Engineer: The site on translation initiation factor SUI1 from Piroplasmida mixes positive charges, polar amides and hydrophobic side chains, so a binder has to cover greasy surface without stranding polar groups.

The target sequence is: MPLEFDITGVTDPFSHSGGSEKGRNNCSSNFVHIRNQQRNGRKSVTTVQGLQDTLDLKKVVRALKKEFSCNGTVISHPEYGPIIQLQGDKRHDVVNFLERENLCSSDQIRLHGA

The starting design, a 78-residue minibinder, is: SLAARRRAREIIRQLVKYMDEDNFEKFERMLAAGPLTRAQYEDVIDVGEDYALLVGDPTSERAMALVRELRRIVRENQ

Here is the predicted structure of the unmutated complex.
Amino acid sequence: MPLEFDITGVTDPFSHSGGSEKGRNNCSSNFVHIRNQQRNGRKSVTTVQGLQDTLDLKKVVRALKKEFSCNGTVISHPEYGPIIQLQGDKRHDVVNFLERENLCSSDQIRLHGA
Amino acid sequence: SLAARRRAREIIRQLVKYMDEDNFEKFERMLAAGPLTRAQYEDVIDVGEDYALLVGDPTSERAMALVRELRRIVRENQ
């Protein structure tokens, strides 16, 4: 089963390395990619890419911030669309949240680097 | 000093642009209310560092430089 592993860069969180696709999430199916990226000073950011654009992602981020007691935001990527950014390694917590709130099906979730 | 306070407030105005809406509104309200306490400066610094890391490079480099300058001003004007 191919995995999407591609948000790896320090300088651009959407840079791909090592066999990445064209970086577009809407090619064949609407997968939700959950990654953890190291930043400066051993701190990390969890990214959530590919949620349906019918969702109010600002509201989703607000709920995530409250539940995980962390900072977070939504950024717009010119190629990948909106991406949720959360402080720290929240990959498993995000999976649980997405499934509990039925924001995507478990089959759509691609958890990277766990 | 008045110059240090003025520079610090300008840095905060730049940093809040990297933050989420809730923090942007919180810190803008703080700036409008008058002089900031040390605890408020440290809150801005902590949140500013978090968002500097969340936004990614090259924006992260600019935001972190602002955080470091603010931290230095607060330390030096105790």

How do they meet?

Analyst: All structures and outcomes here are computed predictions, and none has been measured. The binder mainly uses helix 3. Its L54 rests against target V45, N71, G72, Q85 and L86, mostly strand residues. Binder Y51 lies over target N71, G72 and T73 and hydrogen-bonds to the G72 backbone, while binder L53 meets target R39 and K43. Binder D50 hydrogen-bonds to target N71 and Q87, and binder E49 and D20 form salt bridges with target K43 and K65, respectively. Each variant is ranked against the best design so far, the parent sequence.

Engineer: In the first trial, how does the binder replacement D57G change affinity for the target?

Analyst: The prediction leaves it about unchanged. Neither aspartate nor glycine holds a contact from this loop position. Elsewhere, binder D50 trades its hydrogen bond to target Q87 for a salt bridge with K43, and binder Y51 loses touch with target T73. The parent sequence stays.

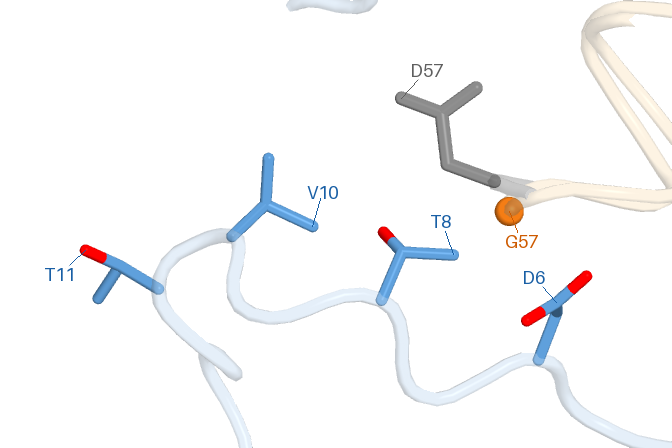
D57G is shown with target D6, T8, V10 and T11, with the old side chain gray, the new one orange and target residues blue. Only one of the repeated predictions is pictured each time, with dashes for its possible hydrogen bonds; the text counts only contacts that most of the models share.

Engineer: Does D50E, in helix 3, reduce affinity?

Analyst: Yes, it is predicted to. The aspartate sits against target N71 and hydrogen-bonds to N71 and Q87, whereas the glutamate variant cannot be placed reliably. The charge is the same, which suggests that side-chain length matters here.

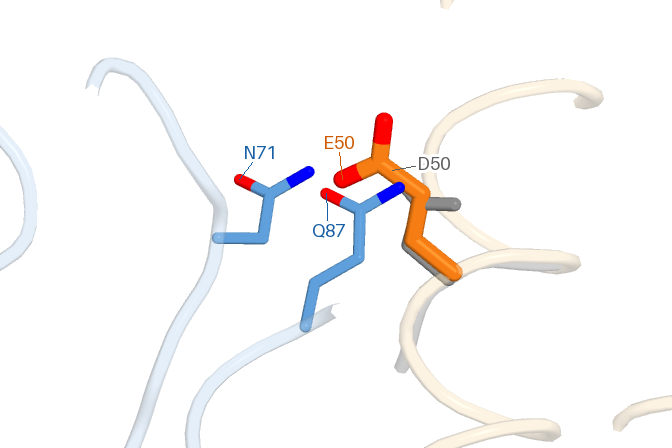
D50E is laid onto the earlier design's pose, beside target N71 and Q87.

Engineer: Does L54M/D57P improve binding, or is it a liability?

Analyst: It's a predicted liability. Binder L54 fits against the target patch around V45 and L86, and D57 has no lasting partner. The variant's binding position is uncertain, so contacts cannot assign blame. Proline may restrict the loop unfavorably, but neither replacement is isolated.

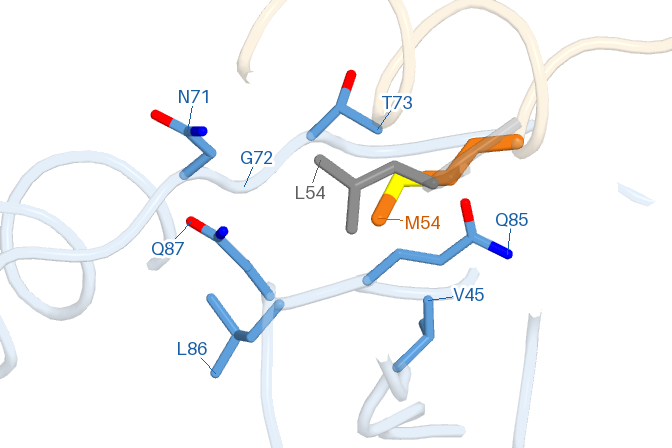
L54M is shown with target V45, N71, G72, T73, Q85, L86 and Q87.

Engineer: Does the D20A variant bind less or more avidly than the parent sequence?

Analyst: Less avidly, by prediction. Alanine removes the loop carboxylate that pairs with K65 on a target helix, and no dependable arrangement emerges. That salt bridge may help secure the binder away from helix 3.

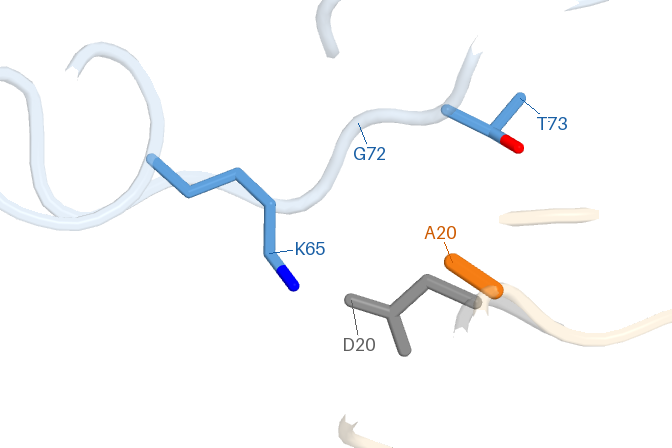
D20A is overlaid on the earlier design's pose, with target K65, G72 and T73.

Engineer: Rate L54Q: helps, hurts, or neutral?

Analyst: It hurts predicted binding. Leucine covers target V45, L86 and their neighbors, while the glutamine variant has no clear placement. An amide is costly to bury without hydrogen-bond partners, so this patch probably prefers a nonpolar side chain.

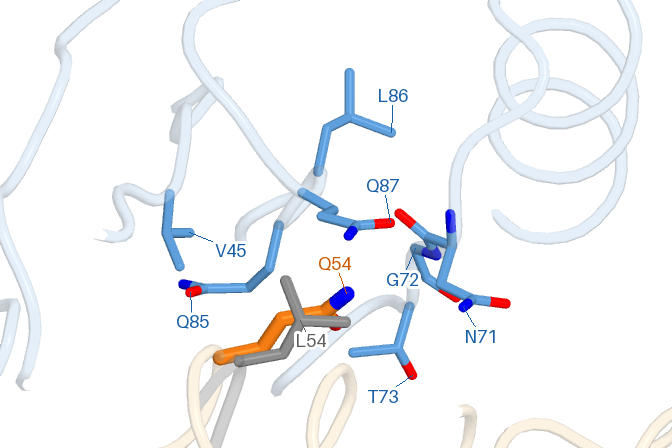
L54Q is laid onto the earlier design's pose, near target V45, N71, Q85 and L86.

Engineer: How does D57L change affinity?

Analyst: It is expected to leave it much the same. Leucine finds no stable partner, just as aspartate has none. Binder D50 again swaps target Q87 for K43, and binder Y51 loses target T73. Position 57 seems tolerant of both glycine and leucine, and the parent sequence is retained.

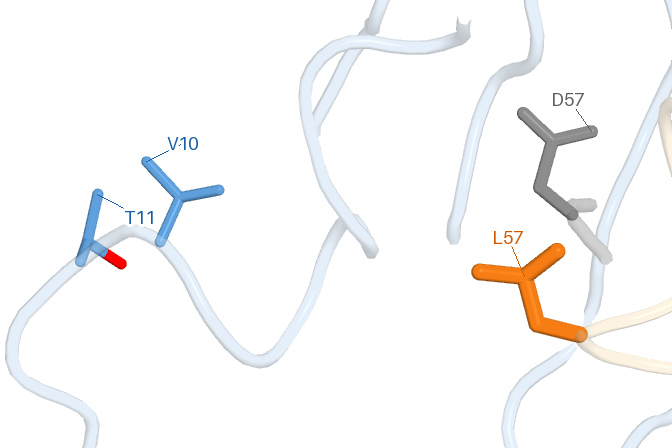
D57L is shown with target V10 and T11.

Engineer: Does D50I reduce the binder's affinity?

Analyst: Yes, computed affinity falls. Isoleucine cannot make aspartate's hydrogen bonds to target N71 and Q87, and the complex is poorly defined. Together with D50E, this suggests a need for a short polar side chain.

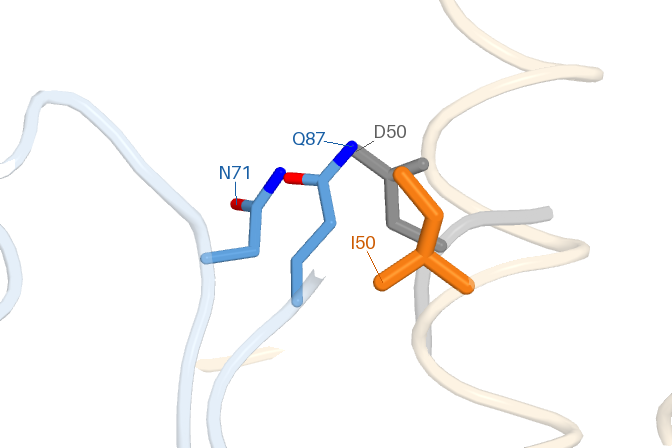
D50I is shown with target N71 and Q87.

Engineer: Is L54F/D57S an improvement or a liability?

Analyst: A liability, as modelled. The variant has no trustworthy geometry to compare with leucine's fit against the target strands. Since binder D57 lacks steady contacts and accepts some other residues, the rigid ring at 54 is the likelier problem, though this trial cannot separate them.

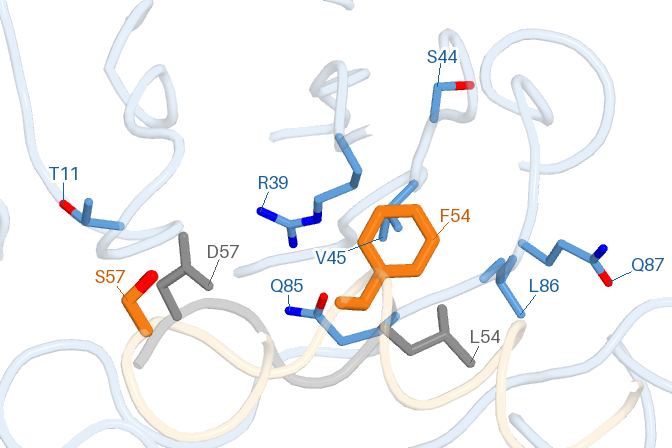
L54F/D57S is laid onto the earlier design's pose, near target T11, R39, V45 and L86.

Engineer: Does D22Q/Y51Q bind less or more avidly than the parent sequence?

Analyst: Less avidly is the prediction. Binder D22, in helix 2, only grazes target R62 and K65, whereas Y51 covers target N71 through T73 and bonds to the G72 backbone. The new contacts cannot be read with confidence. Losing the tyrosine is a plausible cause, but the lost charge could also matter.

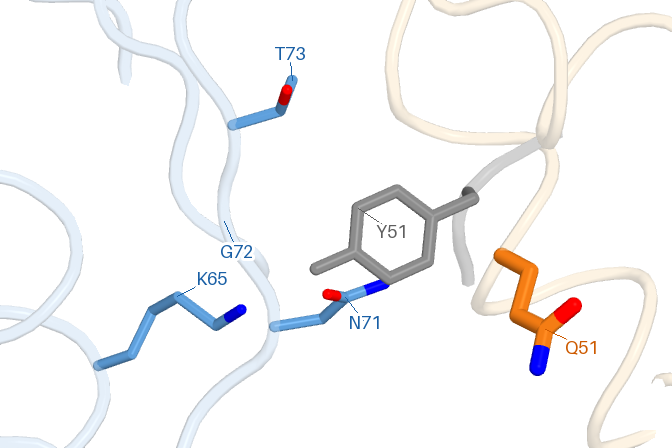
Y51Q is shown with target K65, N71, G72 and T73.

Engineer: Rate D20N: helps, hurts, or neutral?

Analyst: It is predicted to hurt. Asparagine keeps roughly aspartate's shape but cannot form the salt bridge with target K65, and the binder's placement becomes doubtful. Alongside D20A, that points to the charge as the useful feature.

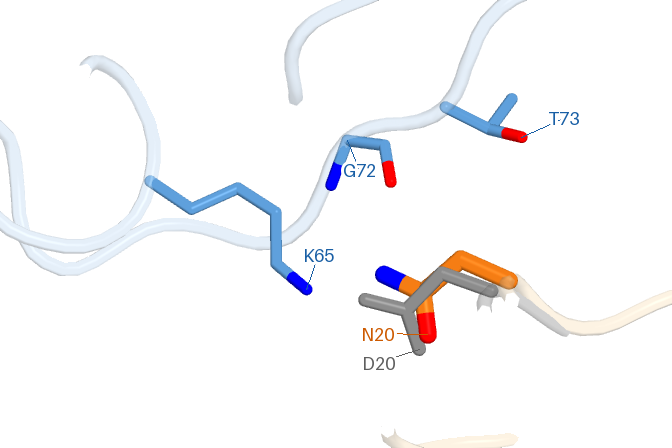
D20N is overlaid on the earlier design's pose, with target K65, G72 and T73.

Engineer: How does Y51N/G56Y change affinity?

Analyst: It lowers predicted affinity. Asparagine lacks the ring and reach that binder Y51 uses around target G72, and tyrosine adds bulk where the loop glycine just brushes target R39. With no reliable structure for the complex, either could be responsible. The starting design remains the parent sequence.

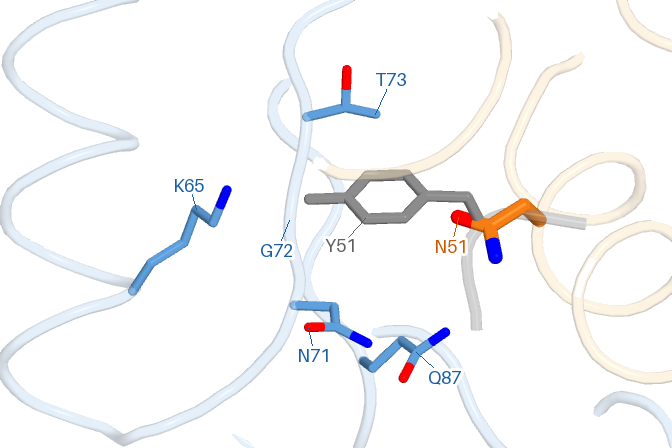
Y51N is shown with target K65, N71, G72, T73 and Q87.

Engineer: Does L54M/P58Q reduce affinity?

Analyst: No, it raises predicted affinity greatly, and this becomes the parent sequence. Methionine keeps leucine's contacts and also reaches target T73. Position 58, in helix 4, has no steady contact before or after. Binder D46 and D50 gain salt bridges with target K43, and binder E49 settles against that lysine, while D50 loses its hydrogen bond to target Q87.

Flexible methionine may fit the strands better, and removing proline may let the nearby backbone adjust. Neither earns the credit alone, particularly as L54M fares worse when paired with D57P.

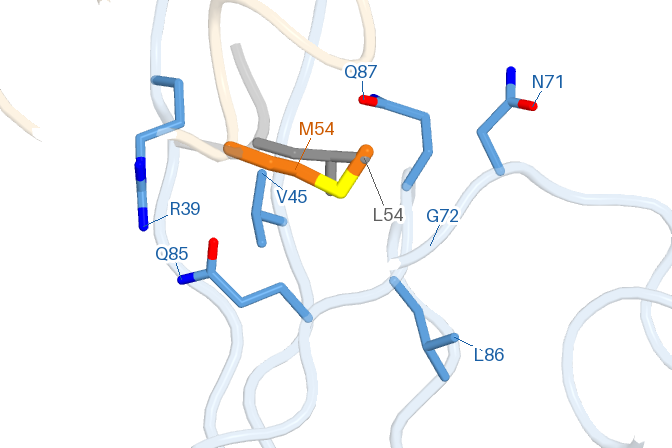
L54M is shown with target R39, V45, N71, G72, Q85, L86 and Q87.

Engineer: Does G56L improve binding, or is it a liability?

Analyst: It improves modelled binding and is carried forward. In the parent sequence this loop glycine has no persistent contact, while leucine reaches I75 on a target strand. Covering that hydrophobic side chain probably extends the interface usefully.

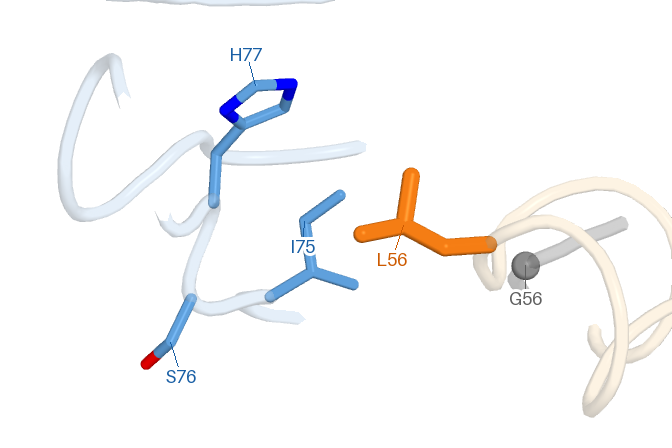
G56L is shown with target I75, S76 and H77.

Engineer: Does the L53E variant bind less or more avidly than the parent sequence?

Analyst: Far less avidly, by prediction. Leucine lies against target R39 and K43, but glutamate keeps only R39. Binder D46 loses a backbone hydrogen bond with target K43, and binder E49 loses its hydrogen bond to target N40. A like-charge approach between binder R71 and target R42 also disappears, evidently without compensating.

Arginine and lysine have hydrocarbon stems beneath their charged tips. Leucine probably suits those stems better than another acid on an already acidic helix does.

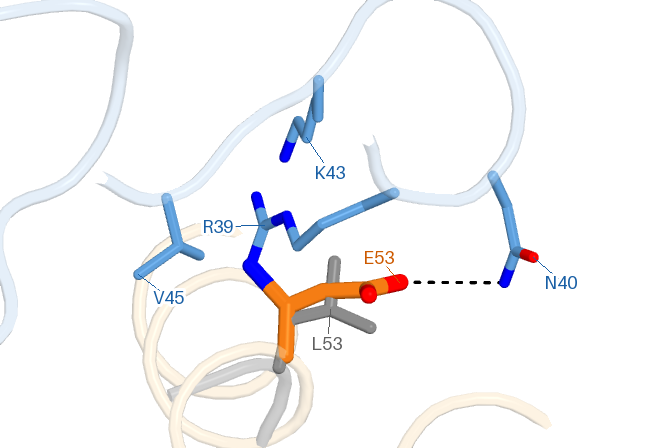
L53E is shown with target R39, N40, K43 and V45.

Engineer: Rate Y51T: helps, hurts, or neutral?

Analyst: It hurts badly in the predictions. Tyrosine spans target N71, G72 and T73 and bonds to the G72 backbone, while the threonine variant finds no convincing fit. This trial isolates position 51, and all the smaller polar replacements there are consistent with a need for tyrosine's surface and reach.

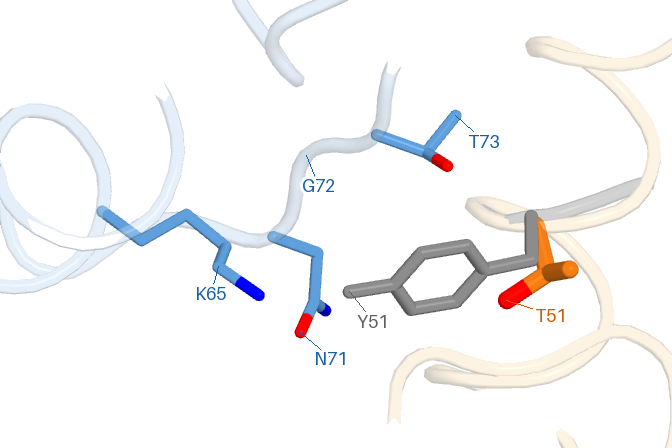
Y51T is laid onto the earlier design's pose, with target K65, N71, G72 and T73.

Engineer: How does V55F change affinity?

Analyst: It is predicted to raise it greatly, and it joins the parent sequence. The loop valine only skims target I75, whereas phenylalanine rests against it. Binder L56 also gains contact with target H77. The larger ring probably covers more hydrophobic surface and helps seat its neighbor.

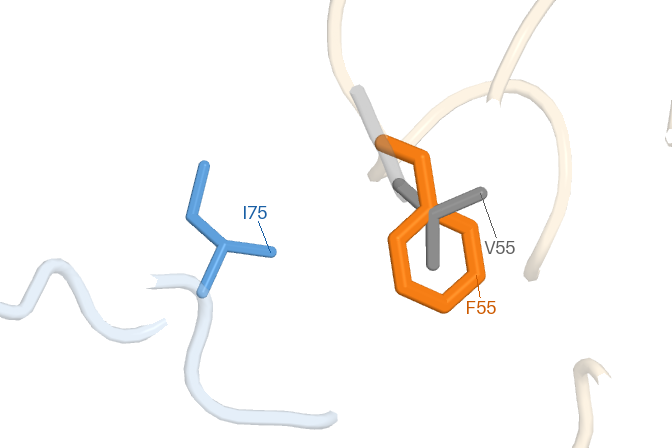
V55F is shown with target I75.

Engineer: Does L56S reduce affinity?

Analyst: Yes, computed affinity drops sharply. Leucine touches target I75 and H77, but serine holds on to neither. The binder shifts, and its M54 loses target T73, suggesting that the loop's hydrophobic contacts also help position helix 3.

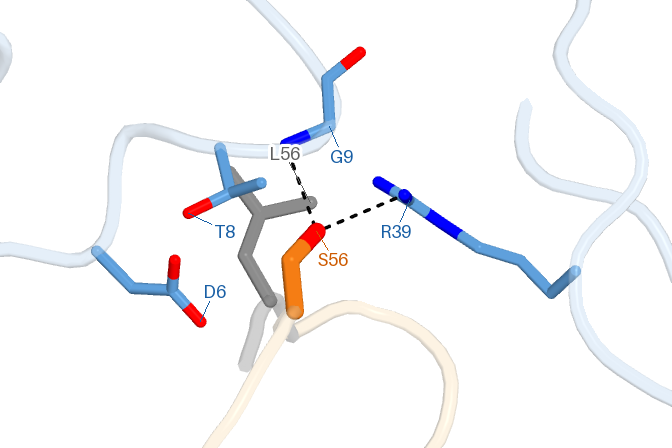
L56S is shown with the old binder laid onto the new pose, beside target D6, T8, G9 and R39.

Engineer: Is E28R/L56E an improvement or a liability?

Analyst: It's a large predicted liability. Binder E28, in helix 2, has no regular target partner, while L56E puts a charge where leucine meets target I75 and H77. The variant's contacts are unresolved. Given L56S, losing leucine is a reasonable explanation, although the charge reversal at 28 may contribute.

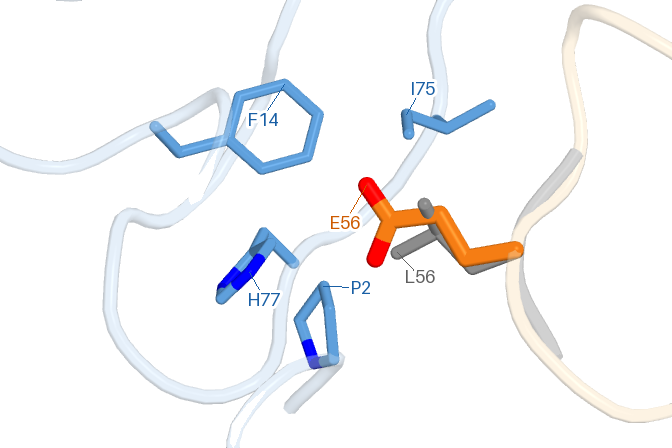
L56E is overlaid on the earlier design's pose, with target P2, F14, I75 and H77.

Engineer: Does M54S/D57I bind less or more avidly than the parent sequence?

Analyst: It is expected to bind far less avidly. Binder M54 contacts target V45, N71 through T73 and Q85 through Q87, while binder D57 remains unengaged. No credible placement emerges for the variant. Serine is probably too small and polar to fill methionine's place, but an effect of isoleucine cannot be excluded.

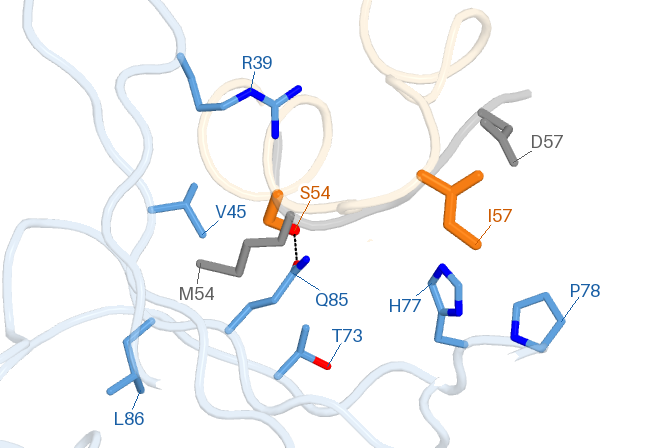
M54S/D57I is shown with target R39, V45, T73, H77, P78, Q85 and L86.

Engineer: Which design ranks best overall?

Analyst: The one carrying L54M/V55F/G56L/P58Q. It is predicted to bind far better than the start, and its interface is modelled with confidence.

Its sequence is: SLAARRRAREIIRQLVKYMDEDNFEKFERMLAAGPLTRAQYEDVIDVGEDYALMFLDQTSERAMALVRELRRIVRENQ

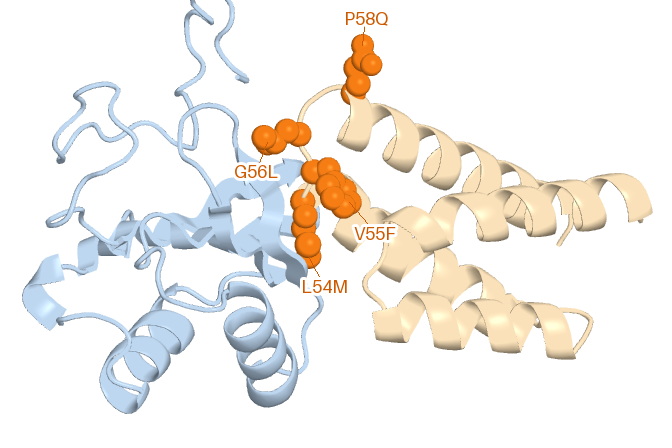
The whole final complex is shown with the target pale blue, the binder pale orange and the side chains that differ from the start as orange spheres.

Engineer: What does this target want from a binder?

Analyst: The predictions favor a hydrophobic stretch along helix 3 and the following loop. Binder Y51 supplies a ring and a hydrogen bond at target G72, L53 covers target R39 and K43, and M54 spreads across the strands around target V45 and L86. Methionine is favored in combination with Q58. Large nonpolar side chains at binder 55 and 56, phenylalanine and leucine, extend the interface to target I75 and H77.

Around that stretch, they favor well-placed acids: binder D20 for target K65, and binder D46, E49 and D50 for target K43. Binder N23 and D50 also hydrogen-bond to target N71, although the roles of N23, D46 and E49 rest on contacts alone. Position 57 accepts glycine or leucine without benefit.

The predictions argue against neutralizing binder D20, lengthening D50 or making it nonpolar, shrinking Y51, and putting small or polar side chains at 54 or 56. They also disfavor glutamate at 53, where leucine does much better despite the positive charges nearby.